The target was a terminase.

Target sequence: MVVKKVYTKAERITREERRLKRNYKDIQKDKSAVVEGLIRRAAFMRATLEDMEIDLDNGGFVEMFAQGDQEPYERERPVARQYQQMNKNYQSILKQLSDLLPKEPPKQKEDDGFDSFVMQCG

Starting minibinder sequence: SPEERERRRAERERRAEEIAREARELIKKHRAAGNDQVARVLDYLAESVLRFGKNSDLQNDTYEALIRRFAS

Folding the sequences together gives this model.
Amino acid sequence: MVVKKVYTKAERITREERRLKRNYKDIQKDKSAVVEGLIRRAAFMRATLEDMEIDLDNGGFVEMFAQGDQEPYERERPVARQYQQMNKNYQSILKQLSDLLPKEPPKQKEDDGFDSFVMQCG
Amino acid sequence: SPEERERRRAERERRAEEIAREARELIKKHRAAGNDQVARVLDYLAESVLRFGKNSDLQNDTYEALIRRFAS
Repeated sequence: MVVKKVYTKAERITREERRLKRNYKDIQKDKSAVVEGLIRRAAFMRATLEDMEIDLDNGGFVEMFAQGDQEPYERERPVARQYQQMNKNYQSILKQLSDLLPKEPPKQKEDDGFDSFVMQCG
Repeated sequence: SPEERERRRAERERRAEEIAREARELIKKHRAAGNDQVARVLDYLAESVLRFGKNSDLQNDTYEALIRRFAS
């Protein structure tokens, strides 16, 4: 059985940055500084969401709250509210990254008759 | 009630799974067309919806919209 490795938050951020860079590597060169900034923010947010999920898995999204001798009532835990807001921000970053992808797939391979010629000879 | 919250969570999880299946079909189409970057992005989004969508209808709505931007 393989022992499950536990990564620090810093390591998870670095690993997520690498994954996002692979996913968005073909973005135009003149946008690379914007993309790198968005990737760093997305990686931090995802790692933070993962930590919040540990808390939420243990304590749930809702808690019983009572002030003094009042009858307890249910309320959303603060971490649950923060989790939902961070997730919205994270999705907004993913949308911005997706908006920066090339509109048209590359067509230079179609203009290279070599690939088409090879397929026809098969 | 706790029972209603669990029913709603189960519904959100089923929906997240449906959205991920749609993304996986789109991944097949884009890989066949040579759009490997789009396929990688879709795979990332599918993983994300499976992870986060069980916790919010709004999250499912947003991931569905993001994935469907690549449907054509």

All structures and binding outcomes described here were computed; none was measured.

## Candidate 1: Positions 44 and 59

The binder's Y to Q at position 44 and Q to Y at position 59 made predicted binding much weaker. Y44, on helix 2, had hydrogen-bonded to target E16 and Y90 and rested against R19, L20 and L94. Q59, on helix 3, had met target N87 and Q91. The candidate could not be placed reliably on the target, and neither mutation could be blamed alone. The starting sequence remained the working design.

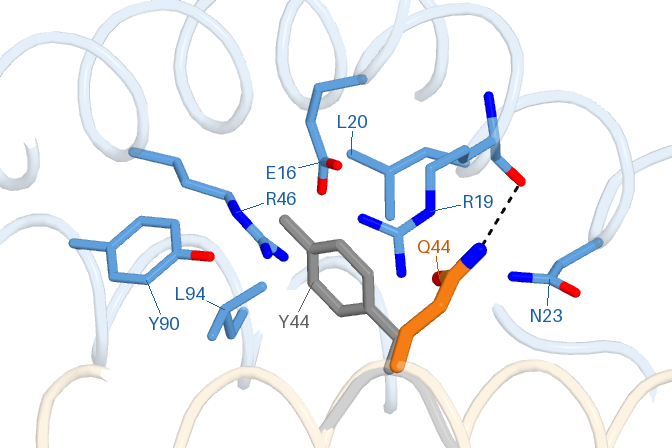
Y to Q at position 44 near target E16, R19 and Y90, with the old side chain gray, the new one orange and target residues blue. These views use one predicted model apiece and draw its polar contacts as dashes; a bond that most other predictions lack is treated as absent in the text.

## Candidate 2: Positions 44 and 51

With Y to S at position 44 and R to Y at position 51, predicted affinity decreased sharply. No dependable complex emerged. Serine is probably too short to replace the contacts of Y44, and a neutral tyrosine cannot form the salt bridges that R51 had made from helix 2 to target E50 and E53. Either loss could have mattered.

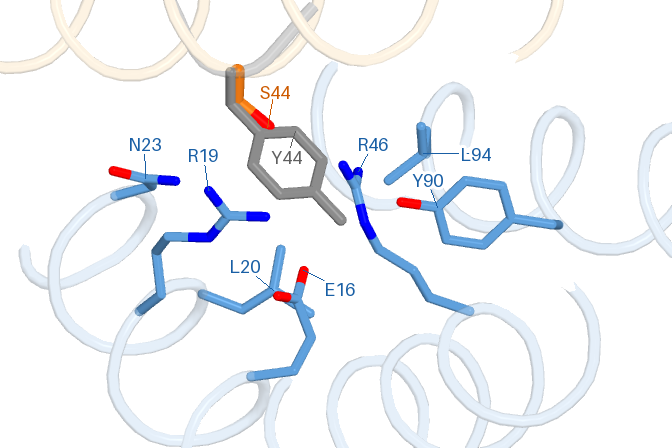
Y to S at position 44, with target E16, L20, Y90 and L94.

## Candidate 3: Positions 37 and 69

The pairing of Q to L at position 37 and R to K at position 69 was strongly disfavored by the calculation. Q37, on helix 2, had hydrogen-bonded to the backbone of target N23 and touched D26 and L101. R69, on helix 3, had formed a salt bridge with target D99. Leucine's side chain cannot hydrogen-bond, whereas lysine keeps arginine's charge, but the model was too uncertain to show what either did.

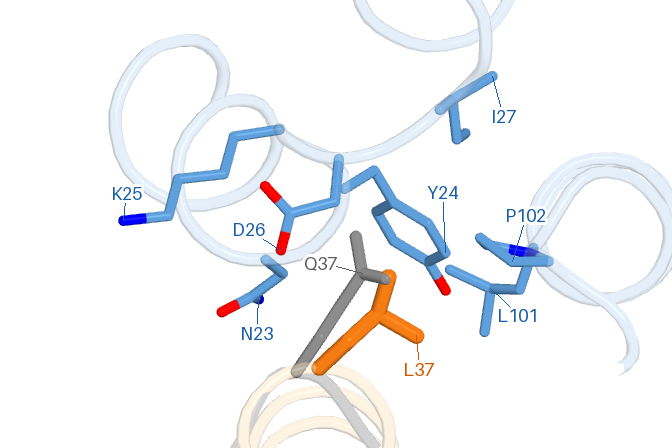
Q to L at position 37, near target N23, D26 and L101.

## Candidate 4: Positions 51 and 52

A candidate carrying R to F at position 51 and F to M at position 52 came out far behind in the prediction. It had no trustworthy placement. These neighboring helix 2 mutations removed both the charge facing target E50 and E53 and the aromatic ring lying against target R46, L49, E53, N87 and Y90. Their effects could not be separated.

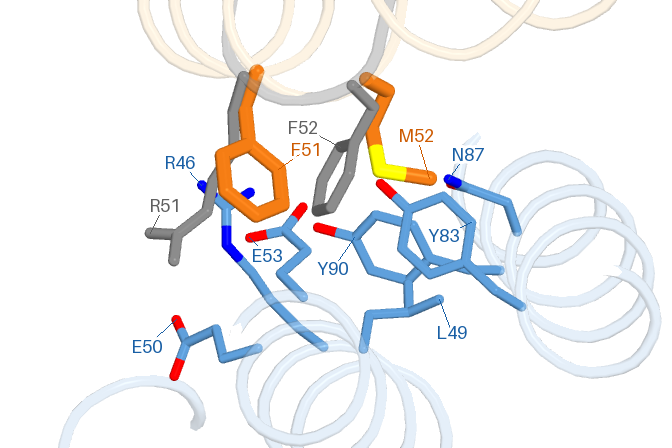
R to F at position 51 and F to M at position 52, with target R46, E50, E53 and Y90.

## Candidate 5: Positions 40 and 63

Predicted binding was weaker after R to K at position 40 and Y to L at position 63. R40, on helix 2, had hydrogen-bonded to the backbone of target R22 and leaned on N23, while lysine only grazed N23. On helix 3, L63 kept the tyrosine's contact with target Q91, although binder Q59 lost its backbone hydrogen bond to that residue. Arginine's branched hydrogen-bonding tip may have mattered beyond its charge, but the second mutation left this open.

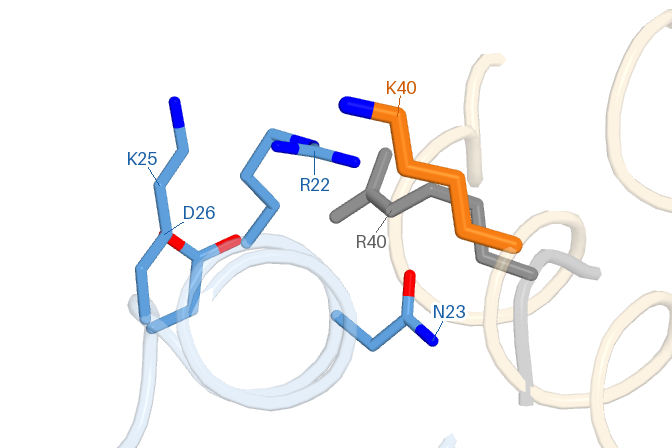
R to K at position 40, beside target R22, N23, K25 and D26.

## Candidate 6: Position 69

On its own, R to K at position 69 increased predicted affinity. Lysine kept the salt bridge to target D99 without arginine's close approach to the positively charged target K95, so reduced repulsion was a plausible reason. This also implicated L37 in the result for candidate 3. K69 entered the working design.

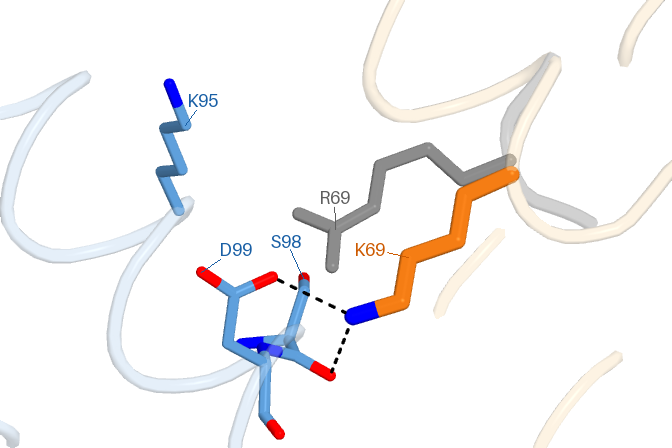
R to K at position 69, with target K95, S98 and D99.

## Candidate 7: Positions 9 and 33

Two helix 1 mutations, R to N at position 9 and A to V at position 33, were disfavored by the calculation. Neither residue at position 9 engaged the target consistently. A33 had brushed target K107, and valine instead settled against Q108. These contacts did not explain the decline.

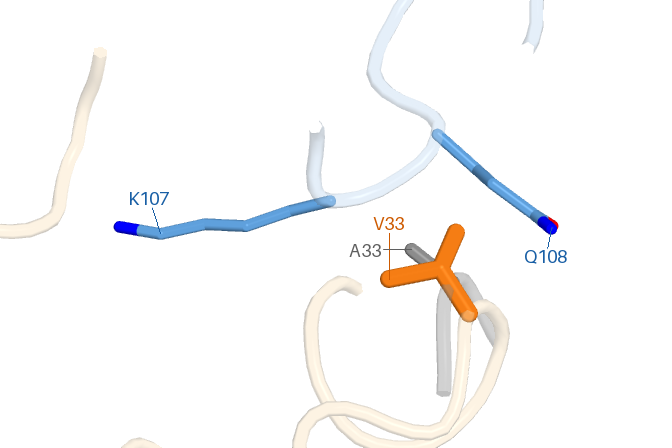
A to V at position 33, near target K107 and Q108.

## Candidate 8: Position 59

The candidate with Q to N at position 59 was expected to be a weaker binder. In the working design, Q59 had hydrogen-bonded to target Q84 and N87, bonded through backbone to Q91, and nestled against N87 and Q91. Asparagine, one methylene shorter, hydrogen-bonded to N87 and Q91 but lost the packing and the bond to Q84. Binder R51 also lost its salt bridge to target E50. New polar contacts elsewhere apparently did not compensate.

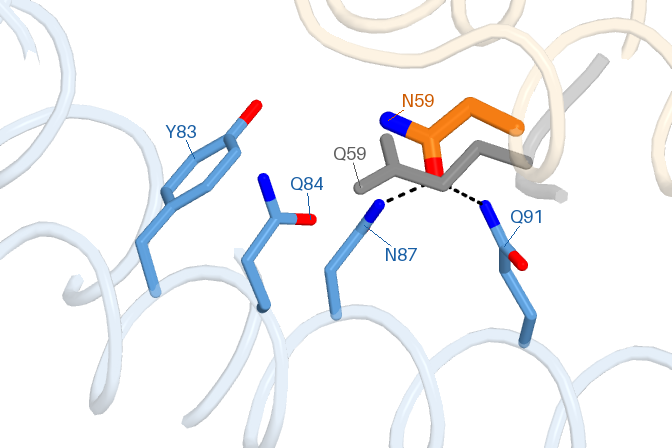
Q to N at position 59, with target Q84, N87 and Q91.

## Candidate 9: Positions 37 and 59

Combining Q to M at position 37 with Q to N at position 59 made predicted binding stronger. Methionine gave up the hydrogen bond to the backbone of target N23, kept contact with D26 and L101, and also reached Y24, I27 and P102. N59 again bonded to target N87 and Q91.

Because N59 alone had been disfavored, the gain pointed to M37, whose flexible, nonpolar chain probably suited this largely hydrophobic patch. Both mutations were carried forward alongside K69.

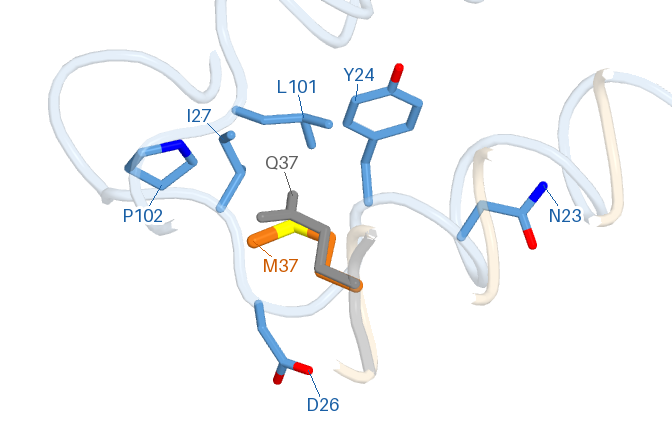
Q to M at position 37, among target Y24, I27, L101 and P102.

## Candidate 10: Position 37

After M to F at position 37, predicted affinity decreased steeply. Methionine's fit among target Y24, I27, L101 and P102 gave way to an unreliable model. Since leucine had also fared poorly, hydrophobicity alone seemed insufficient. The site may have needed an unbranched, flexible chain, a feature glutamine and methionine share.

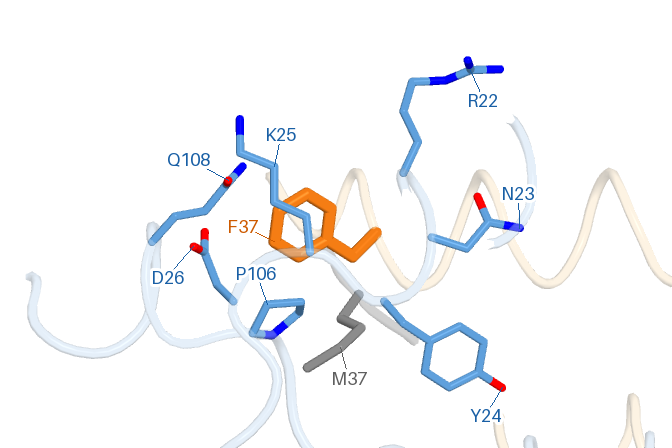
M to F at position 37, with target N23, Y24 and D26.

## Candidate 11: Position 59

The calculation strongly disfavored N to L at position 59. Leucine could not keep asparagine's hydrogen bonds to target N87 and Q91. It lay against target F61, Y83 and Q84 instead, with the binder docked differently. A polar side chain here probably helped to fix the binder's orientation.

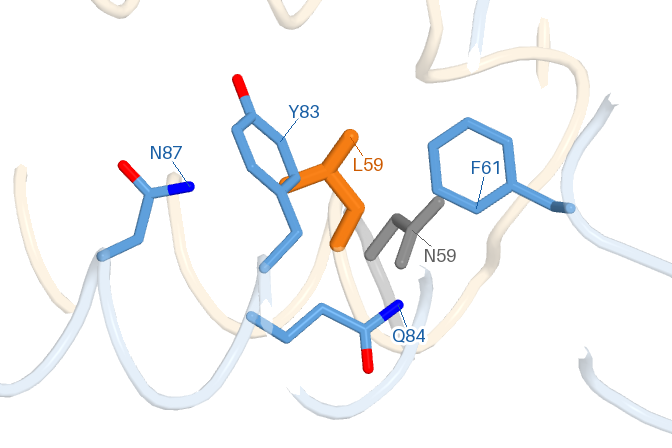
N to L at position 59, with target F61, Y83, Q84 and N87.

## Candidate 12: Positions 40 and 45

Together, R to H at position 40 and L to R at position 45 left predicted binding much weaker. No convincing arrangement was found. R40 had by now been hydrogen-bonding to the backbones of target R22 and N23 and pairing with D26, probably beyond histidine's reach. L45, also on helix 2, had only skimmed target L94 and S98, though a long, charged replacement might have fitted badly.

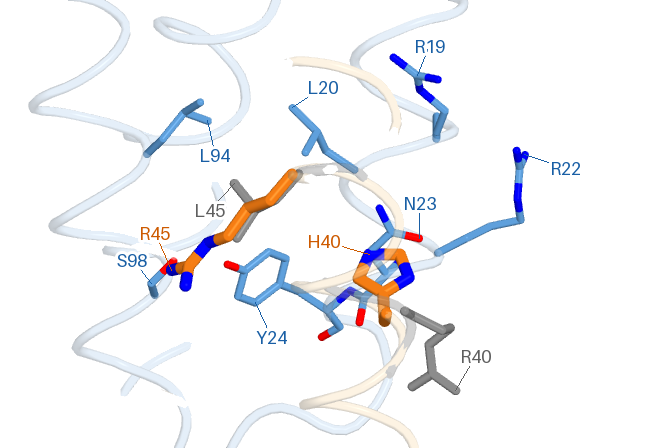
R to H at position 40 and L to R at position 45, near target R22, N23, L94 and S98.

## Candidate 13: Positions 52 and 66

With F to I at position 52 and L to Y at position 66, the candidate finished far behind in the prediction. I52 kept contact with target R46 but exchanged E53 for E50. On helix 3, L66 had rested on target K95, whereas tyrosine hydrogen-bonded to the backbones of L94 and S98. The binder shifted, and its R40 lost its bonds to the target backbone. The new bonds may have come at the expense of the overall fit, though either mutation could have caused the shift.

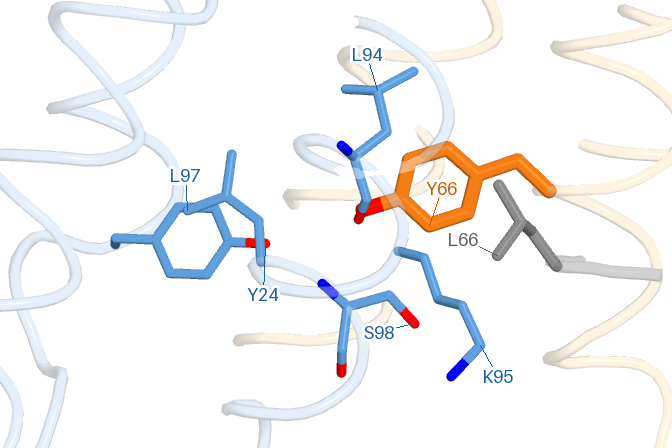
L to Y at position 66, with target L94, K95 and S98.

## Candidate 14: Position 47

A single mutation, E to A at position 47, greatly decreased predicted affinity. E47, on helix 2, had formed salt bridges with target R19 and R46. Alanine offers neither the charge nor the reach, and the binder's placement became uncertain. The glutamate appeared to be an anchor between these arginines.

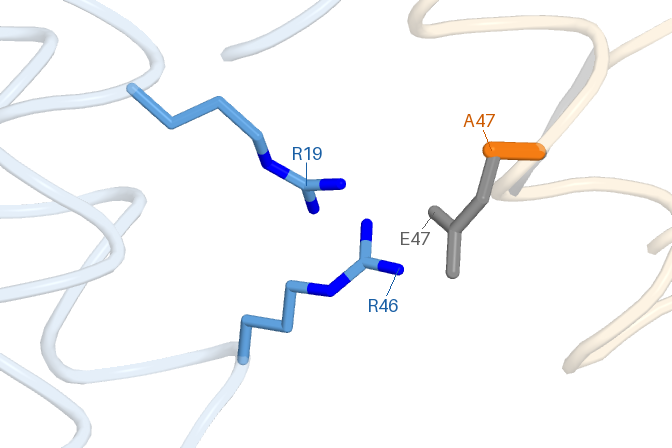
E to A at position 47, with target R19 and R46.

## Candidate 15: Position 40

Changing R to A at position 40 gave what was expected to be a much weaker binder. Alanine still touched target N23, but the backbone hydrogen bonds and the salt bridge to target D26 disappeared. Binder M37 also lost target Y24, and binder E47 lost its bridge to target R46, suggesting that R40 had steadied this stretch of helix 2.

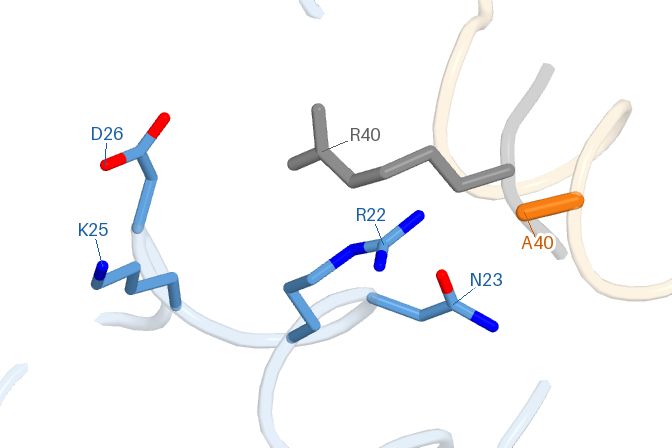
R to A at position 40, near target R22, N23 and D26.

## Candidate 16: Positions 44 and 65

The combination of Y to H at position 44 and A to K at position 65 came out ahead in the prediction. Histidine kept the hydrogen bond to target E16 and the packing against R19 and L20. It added a bond to R19 while giving up target R46, Y90 and L94. A smaller hydrogen-bonding ring therefore seemed sufficient. Position 65, on helix 3, made no lasting target contact before or after, but neither mutation was tested alone, so the credit could not be assigned. Both joined the working design.

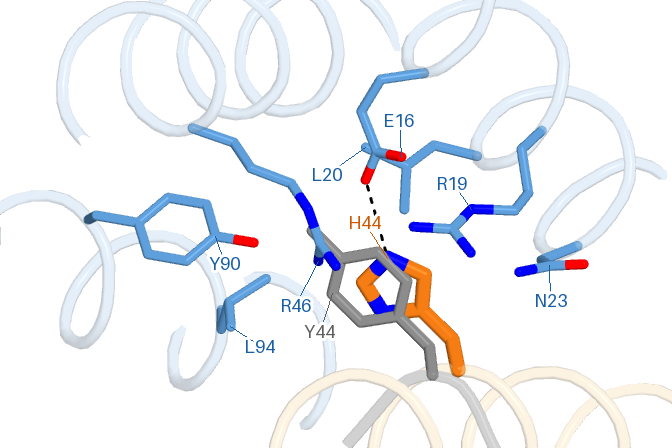
Y to H at position 44, with target E16, R19, L20 and Y90.

## What the predictions favored

Candidate 16 was the best overall, with much stronger predicted binding than the start. It carried M37, H44, N59, K65 and K69.

Final sequence: SPEERERRRAERERRAEEIAREARELIKKHRAAGNDMVARVLDHLAESVLRFGKNSDLNNDTYEKLIRKFAS

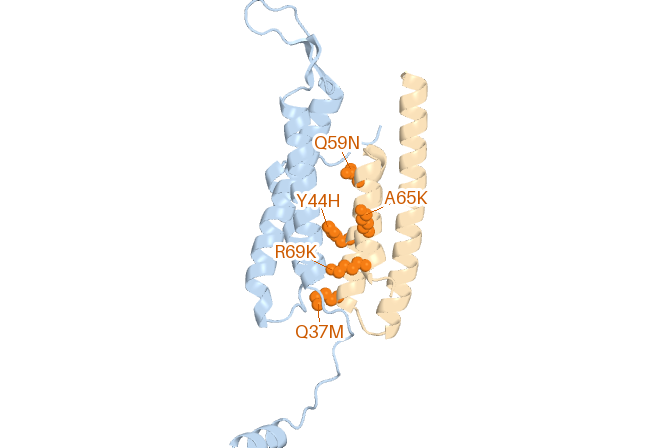
The final complex, with the target pale blue, the binder pale orange and side chains that differ from the start as orange spheres.

Binder helices 2 and 3 carried the interface. On helix 2, the predictions favored flexible methionine at position 37 against target Y24, I27, L101 and P102, arginine at 40 for the target's N23 backbone and D26, and glutamate at 47 between target R19 and R46. Evidence from paired mutations, which was less certain, supported a hydrogen-bonding ring at 44, arginine at 51 facing target E53, and phenylalanine at 52.

On helix 3, they favored lysine at 69 beside target D99 and an amide at 59 facing target N87 and Q91. Glutamine had led asparagine there in the only direct comparison, although asparagine was retained.

The calculations argued against rigid or branched hydrophobic side chains at 37, leucine at 59, and trimming the charged residues at 40 or 47 to alanine.